# A Minibinder for a Pyridoxamine 5'-Phosphate Oxidase Family Protein

The target is a pyridoxamine 5'-phosphate oxidase family protein from Actinomycetota.

Target sequence: MIWRDLQVVAPEIAQLGKERLDQAGVALLGTLRKDGAPRISPVEPYFTQGHLLFGAMSWSLKVRDLQRDPRCVLHSAVSHPDSGEGELKLYGNAEAAPDRFRDACLDAWWVGRASETASVFSLGIEEATFISWELEAGEMLVRRWSPKFGFRQTKRSYP

Starting binder, the first baseline: MTFKEFLALLEEMSESGADREAIAEAIREFLAEEWDMQEENIREKREELLAAGFDPEAVNREYRRKMAFWQKNASVEMPELFDELMEEFA

This is the structural model for those sequences.
Amino acid sequence: MIWRDLQVVAPEIAQLGKERLDQAGVALLGTLRKDGAPRISPVEPYFTQGHLLFGAMSWSLKVRDLQRDPRCVLHSAVSHPDSGEGELKLYGNAEAAPDRFRDACLDAWWVGRASETASVFSLGIEEATFISWELEAGEMLVRRWSPKFGFRQTKRSYP
Amino acid sequence: MTFKEFLALLEEMSESGADREAIAEAIREFLAEEWDMQEENIREKREELLAAGFDPEAVNREYRRKMAFWQKNASVEMPELFDELMEEFA
Repeated sequence: MIWRDLQVVAPEIAQLGKERLDQAGVALLGTLRKDGAPRISPVEPYFTQGHLLFGAMSWSLKVRDLQRDPRCVLHSAVSHPDSGEGELKLYGNAEAAPDRFRDACLDAWWVGRASETASVFSLGIEEATFISWELEAGEMLVRRWSPKFGFRQTKRSYP
Repeated sequence: MTFKEFLALLEEMSESGADREAIAEAIREFLAEEWDMQEENIREKREELLAAGFDPEAVNREYRRKMAFWQKNASVEMPELFDELMEEFA
């Protein structure tokens, strides 16, 4: 499912997640190397028309990984719990982005408009988690969505 | 040159018996061109936004962010790609 679908099935995760990604401007992408070992790379998320997009130069190792195996994880930047910013994690697959989004993405990422300079992907979401800390209430709140269990929310005391 | 075209060049060089140093130099030249081209793209975008009248402080702050993001990613990925291509073609 695309980002818009997450907005429907788990609106709190999508709202908080987008705020966190927009604030940071950069996220971490986990991909699979040729031998199955993990790779983590920074990417710039871009939201348009219900898609969460990301890209990289077409020669980059993360693009080569995704062309071989589209499975990936996107994680927001990590911050101290006392910041109150929270953390997003998205499990899914990188799919080729619709061509109509390409120019806007390249402009947003300050990449030249050469047609093969960058590869653009849309995240297909399979599972989502948002963790936040409510310091005034002394709580950690875990919001999770999966197709099997739907939206779930749990709390624990923090610290 | 596109990365697809560059890969085709490396394949032809390997099949024609080019030595390791010839392949290494071809990869270095491709990566240097990619580095310079993206730095130029970032500089050109900065000038475009300034000419359009956007706030210079905000434009230059974003310029530094974009340049740092590019340079740190390329500094890590280009040596790894070099090694991977040498393994594949040399």

Every structure and every outcome described here is computed, judged at the predicted binding interface, and none has been measured.

## Helices 2 and 3 against Trp110 and Pro42

The first mutant is K45T/Y63M. With both substitutions in place, the binder appears to underperform the baseline by a wide margin, in prediction, and the baseline stays. In the baseline, binder Lys45 on helix 2 forms a salt bridge with target Asp107 and packs on target Trp110, while binder Tyr63 on helix 3 packs on the same tryptophan. The mutant's model settles on no reliable pose, so its new contacts cannot be read. Thr45 carries no charge to pair with Asp107 and Met63 has no aromatic ring, which may be why the binding mode is lost, though the two effects cannot be separated.

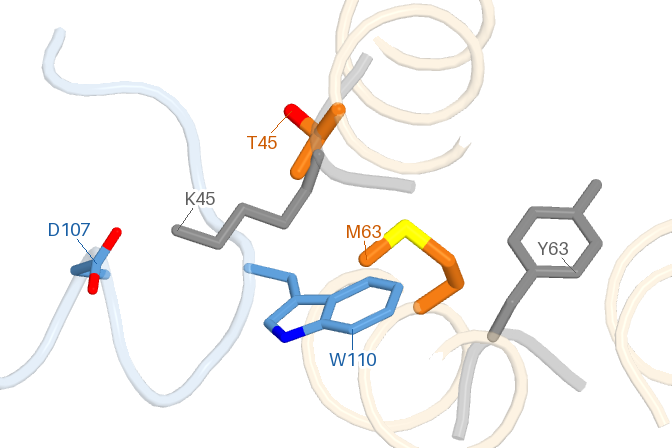
K45T and Y63M laid onto the earlier design's pose, with the old side chains in gray, the new ones in orange, and target Asp107 and Trp110 in blue. These views use one predicted model apiece and draw its polar contacts as dashes; the text counts only contacts that most of the models share.

The next mutant, E25Q/N73T, shows a plain gain in predicted affinity and becomes the new baseline. Binder residue 25, on helix 2, has no steady target contact before or after. Residue 73, on helix 3, packs on target Pro42 both as asparagine and as threonine. Threonine is the less polar of the two, which may suit a proline surface better, but the contacts themselves barely distinguish the designs. Nearby, binder Glu84 now packs on target Leu61, while Glu80 and Leu81 let go of it.

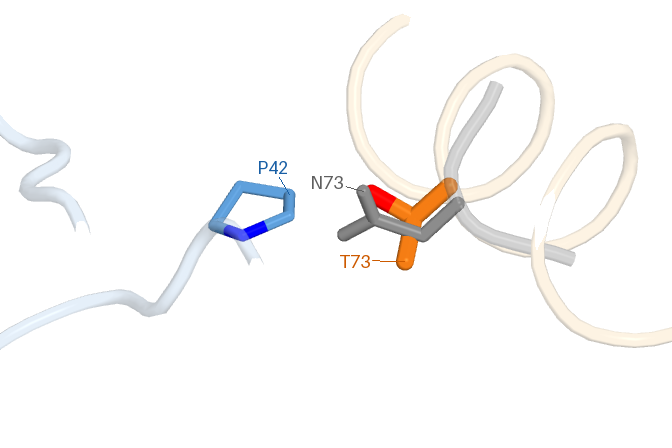
N73T beside target Pro42.

Against the target, the N41D/Y63W/K66R/M78L mutant is predicted to perform far worse than the baseline, which is kept. On paper it loses little at the substituted positions. Asp41 keeps Asn41's packing on target Gly112 and adds a hydrogen bond to that residue's backbone and a salt bridge with target Arg113. Trp63 still packs on Trp110, Leu78 still packs on target Trp59, and Arg66 keeps Lys66's salt bridge with target Glu44, although its backbone hydrogen bond moves from Ala108 to Trp109. Elsewhere, binder Phe30 loses Trp59 and Gln38 loses Met57. These losses hint at a disturbed fit, but the contacts do not explain so large a drop.

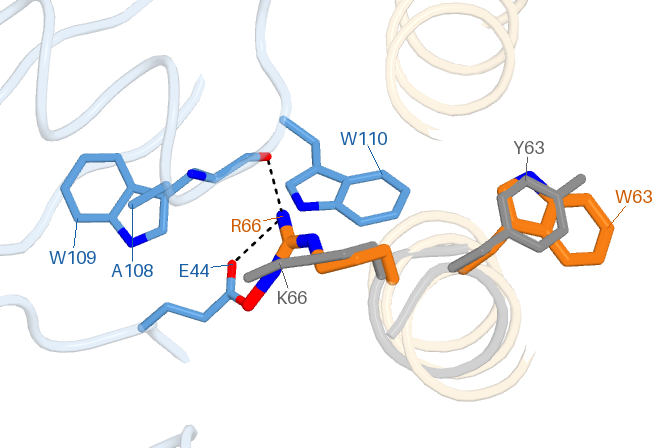
Y63W and K66R near target Glu44, Ala108, Trp109 and Trp110.

If we introduce F6L/E62V, what we see is steady predicted binding, about level with the baseline, which does not change. Binder residue 6, on helix 1, has no steady target contact in either form. Residue 62, on helix 3, packs on Trp110 as glutamate and as valine alike. Glu62 has no salt bridge to lose, so its charge is probably dispensable here.

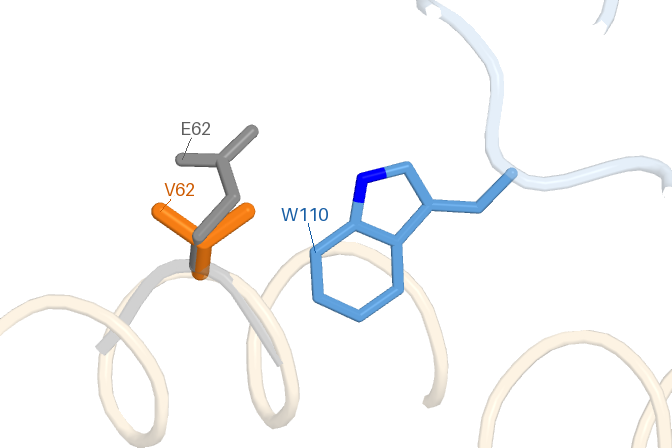
E62V against target Trp110.

## The surface around Val26, Pro42 and Glu44

With F30Y/L49Y/F69D/L85N in place, the binder appears to fall far short of the baseline in the prediction, and the baseline stands. Tyr30 still packs on Trp59 and Tyr49 on Trp110, while residue 85 has only marginal contact with target Arg64 either way. The striking change is on helix 3. Phe69 packs on target Val26, Pro42, Val43 and Glu44; Asp69 loses all of that packing and brings a negative charge close to Glu44. Like charges repel, a likely contributor to the loss. New contacts elsewhere, including a salt bridge from binder Arg65 to Glu44, do not make up for it.

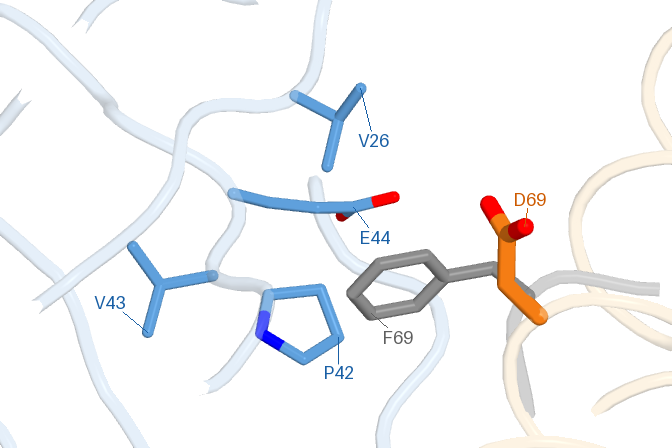
F69D near target Val26, Pro42, Val43 and Glu44.

For the F30L/Y63F/F69L/E84A mutant, the predicted affinity shows a plain loss, and the baseline is retained. Leu30 no longer holds Trp59. Phe63 keeps the packing on Trp110, and Leu69 keeps most of Phe69's contacts but drops Val43. Ala84 still touches Leu61, yet gives up Glu84's salt bridge with Arg64. Lost aromatic packing and a lost charge pair plausibly add up, though their shares are unknown.

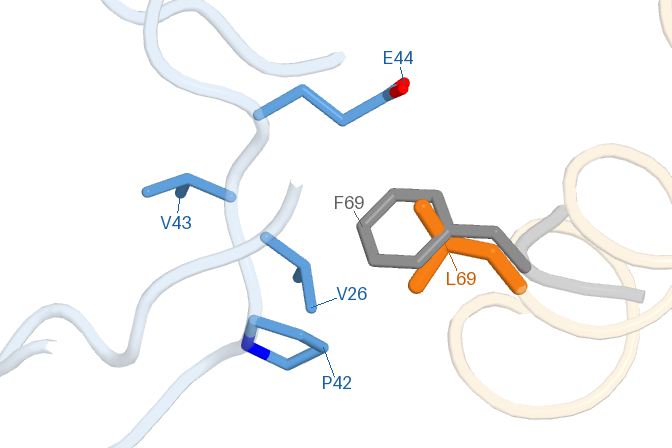
F69L near target Val26, Pro42, Val43 and Glu44.

Against the target, the F69Q/E84M mutant is predicted to perform worse than the baseline, which remains in use. Gln69 makes only faint contact with Val26 and Pro42, and none with Val43 or Glu44. Met84 packs on Leu61 and Arg64 but cannot form the salt bridge that Glu84 makes. A polar side chain is probably a poor substitute for phenylalanine on this largely nonpolar patch.

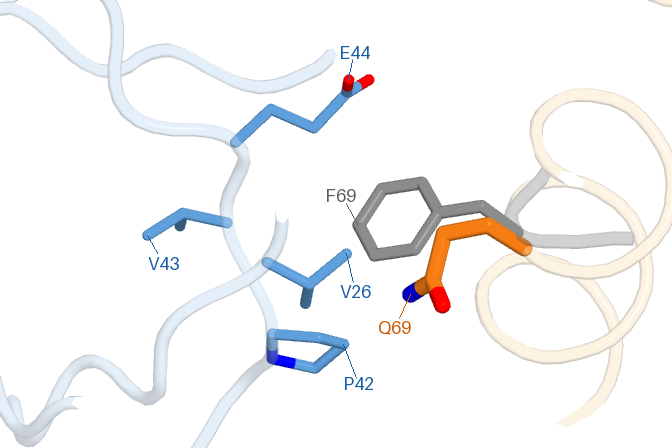
F69Q near target Val26, Pro42, Val43 and Glu44.

If we introduce F3Y/F69I, what we see is much looser predicted binding, so the baseline carries on. On helix 1, Tyr3 packs on target Ser58 and Trp59 but misses Arg64, which Phe3 reaches. Ile69 is nonpolar, yet it retains only Val26. Binder Arg65 gains a salt bridge with Glu44, while binder Glu62 comes close to that same negative residue. Ile69's smaller, non-aromatic side chain may simply cover too little of the patch.

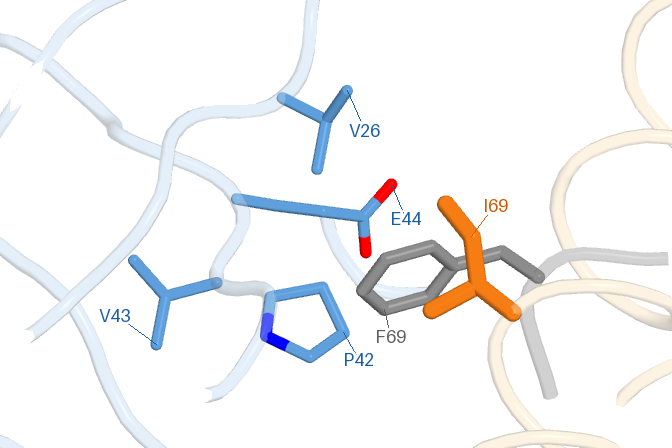
F69I near target Val26, Pro42, Val43 and Glu44.

With V59T/E62R in place, the binder appears to match the baseline in the prediction, and the baseline is left as it was. Residue 59 grazes Trp110 as valine or threonine, and Arg62 packs on Trp110 just as Glu62 does. Position 62 thus seems indifferent to the sign of its charge.

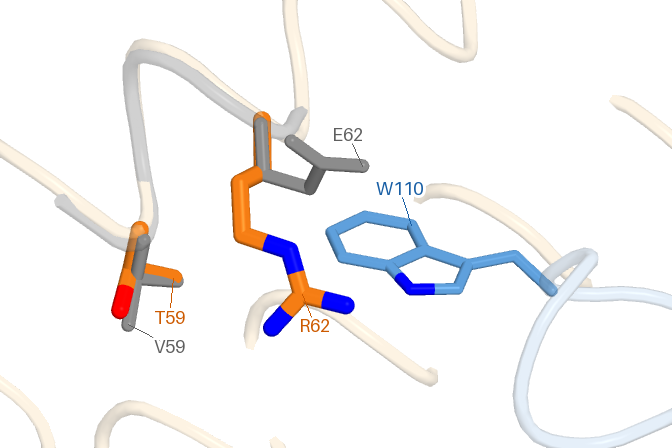
V59T and E62R beside target Trp110.

The K45V/F69R mutant shows a plain loss in predicted affinity, and the baseline holds. Val45 keeps the packing on Trp110 but not the salt bridge with Asp107. Arg69 keeps only Val26 and forms no salt bridge with nearby Glu44. Both changes remove favorable contacts, so either could contribute.

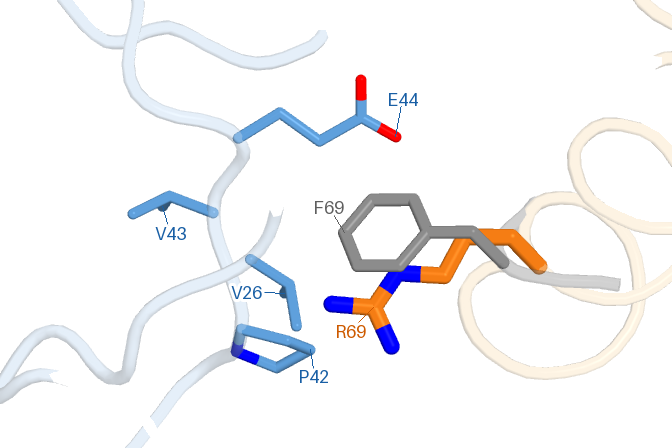
F69R near target Val26, Pro42, Val43 and Glu44.

## Helix 2 and the Trp59 surface

Against the target, the Q38Y/T73I mutant is predicted to perform worse than the baseline, which is not replaced. Binder Gln38 packs on target Met57 and hydrogen-bonds to the backbone of Trp110. Tyr38 packs on Met57 and Val111 but loses that hydrogen bond. Ile73 keeps Pro42 and adds Met57. The lost hydrogen bond may outweigh the extra packing.

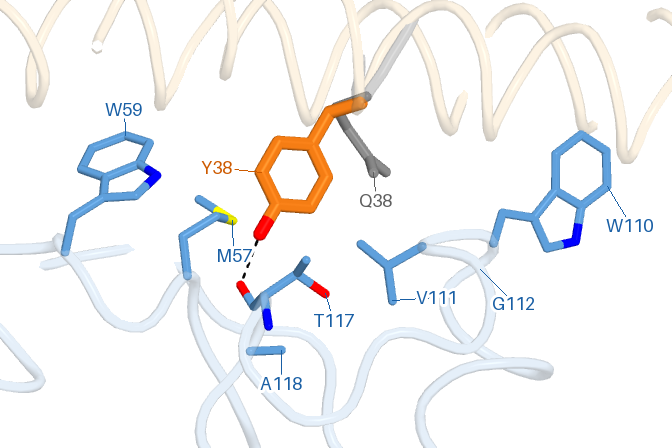
Q38Y in its surroundings, including target Met57, Trp110 and Val111.

If we introduce F30Y/F69M, what we see is far looser predicted binding, and the baseline stays in place. Tyr30 still packs on Trp59. Met69 holds Val26 and Pro42 but loses Val43 and Glu44, and binder Asn41 loses Gly112. Methionine is nonpolar but not aromatic, which may matter at position 69, although the contacts seem too modest to explain the full drop.

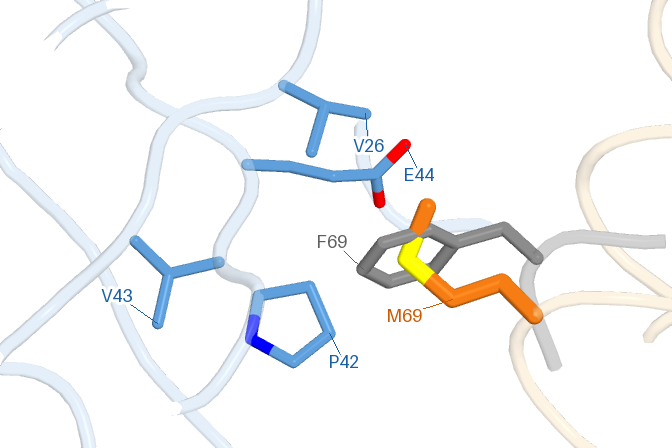
F69M near target Val26, Pro42, Val43 and Glu44.

With E34Q/E39T/F54D/L81A in place, the binder appears to outbind the baseline by a plain margin, in prediction, and this mutant becomes the new baseline. Gln34 packs on Trp59 without Glu34's hydrogen bond to it. Residues 39 and 54 have no steady target contact in either form. On helix 3, Ala81 still packs on Trp59 despite its smaller size. Around it, binder Leu31 and Glu77 now pack on Trp59 too, and Phe3 reaches Ser58. The smaller alanine may leave room for this, but no single substitution can be credited.

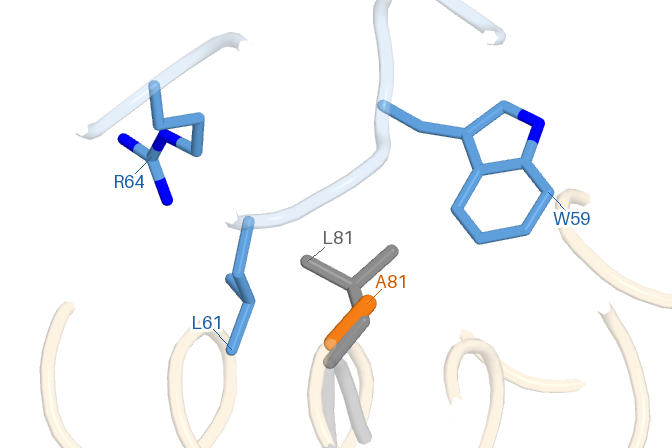
L81A near target Trp59, Leu61 and Arg64.

The F3L/E62P/M78R/A81L mutant shows a large loss in predicted affinity, and the baseline is unchanged. Leu3 keeps Ser58 and Trp59 but loses Arg64. Pro62 still packs on Trp110, and Leu81 adds Leu61 to Trp59. Arg78, however, loses Met78's packing on Trp59, and Phe69 lets go of Val43 and Glu44. Proline is a poor fit within a helix, so Pro62 may disturb helix 3 even while keeping its own contact.

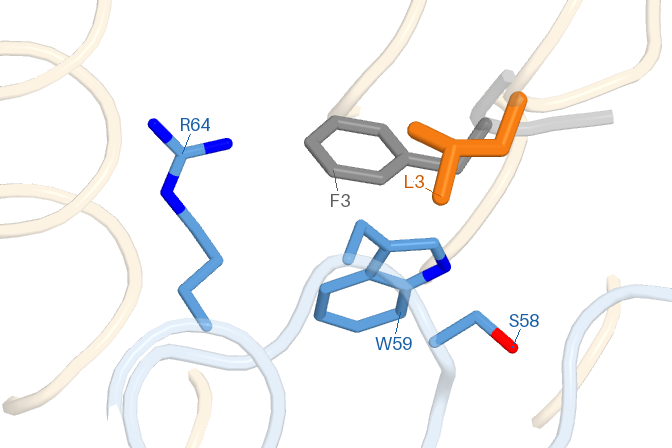
F3L near target Ser58, Trp59 and Arg64.

## Lys66 between Glu44 and Trp110

Against the target, the K66Y/A74M mutant is predicted to perform far worse than the baseline, which is kept. Binder Lys66 forms a salt bridge with Glu44, hydrogen-bonds to the backbone of Ala108, and packs on Trp109 and Trp110. Tyr66 packs on Gly25, Glu44, Trp110 and Val111 and hydrogen-bonds to the backbone of Gly25, but has no positive charge for Glu44. Met74 gains Trp59 as binder Trp70 loses it, and Lys45's salt bridge with Asp107 disappears. Two lost charge pairs are a reasonable, if partial, explanation.

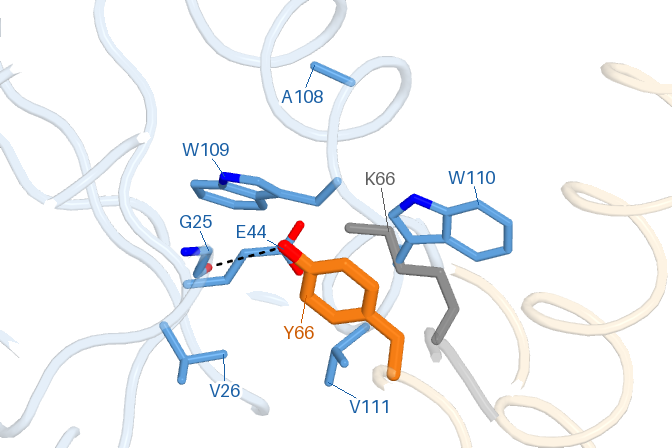
K66Y among target residues including Gly25, Glu44, Ala108 and Trp110.

If we introduce R46Y/K66R/E77N/E84M, what we see is looser predicted binding, and the baseline remains. Arg66 reproduces all of Lys66's contacts, and residue 46 only grazes Trp110 in either form. Asn77 keeps Trp59 but loses Glu77's salt bridge with target Lys62, and Met84 loses the one with Arg64. Gln34 gains packing and a hydrogen bond with target Thr117. The two missing salt bridges are the likeliest cause.

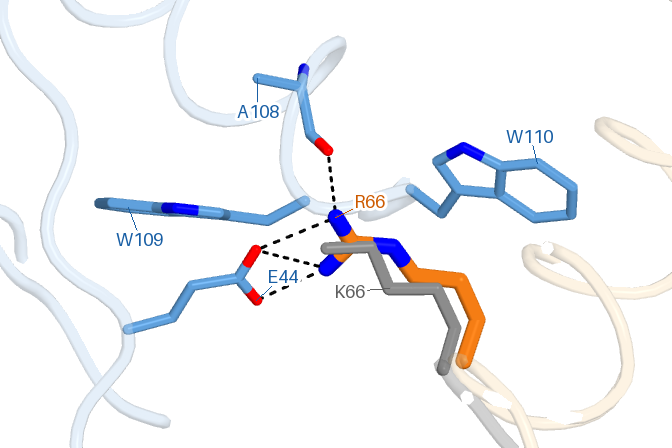
K66R near target Glu44, Ala108, Trp109 and Trp110.

With F30Y/E62Y/Y63M/K66I in place, the binder appears to underperform the baseline greatly, in prediction, and the baseline stands. The model again finds no dependable pose. In the baseline, Phe30 packs on Trp59, Glu62 and Tyr63 pack on Trp110, and Lys66 pairs with Glu44. Ile66 cannot carry that charge, a plausible factor among several.

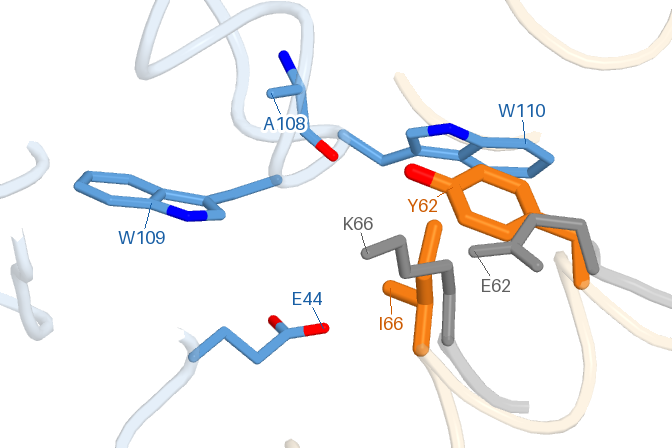
E62Y and K66I laid onto the earlier design's pose, near target Glu44, Ala108, Trp109 and Trp110.

The overall best is therefore the E34Q/E39T/F54D/L81A mutant, which also carries E25Q/N73T. It is predicted to be far better than the starting binder.

Final binder: MTFKEFLALLEEMSESGADREAIAQAIREFLAEQWDMQTENIREKREELLAAGDDPEAVNREYRRKMAFWQKTASVEMPEAFDELMEEFA

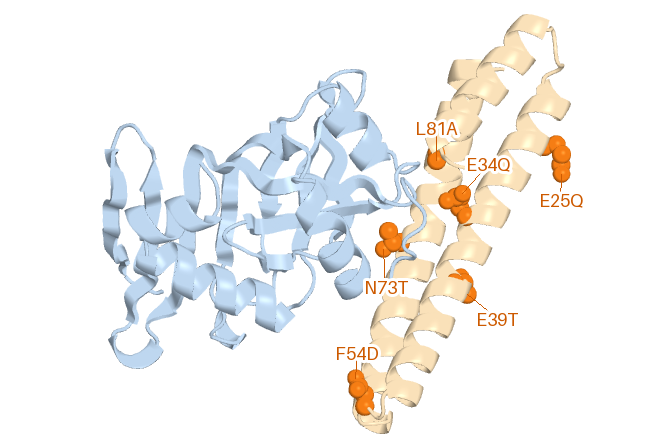
The whole final complex, with the target in pale blue, the binder in pale orange, and the side chains that differ from the start as orange spheres.

## What this target favors in a binder

The predictions favor a large aromatic at position 69, facing Val26, Pro42, Val43 and Glu44. Aspartate, leucine, glutamine, isoleucine, arginine and methionine all appear in losing mutants there, though always alongside other substitutions. They also favor matched charges at the rim: Lys45 for Asp107, Lys66 for Glu44, Glu77 for Lys62 and Glu84 for Arg64. Arg66 preserves its contacts, but has been tried only in losing combinations, so it remains unproven.

Trp110 and Trp59 want broad packing. Tyr63 and Phe30 are the safest choices on present evidence, while position 62 tolerates glutamate, valine or arginine. Near Trp59, a small residue at 81 is compatible with the best design, and Met78 is worth keeping. Gln38, with its hydrogen bond to the Trp110 backbone, also looks worth preserving, as does a modest Thr73 against Pro42.

What to avoid is negative charge near Glu44, neutral replacements for the salt-bridging residues, and proline within helix 3. Retained contacts alone are no guarantee, since some mutants keep most of theirs and are still predicted to bind far less well.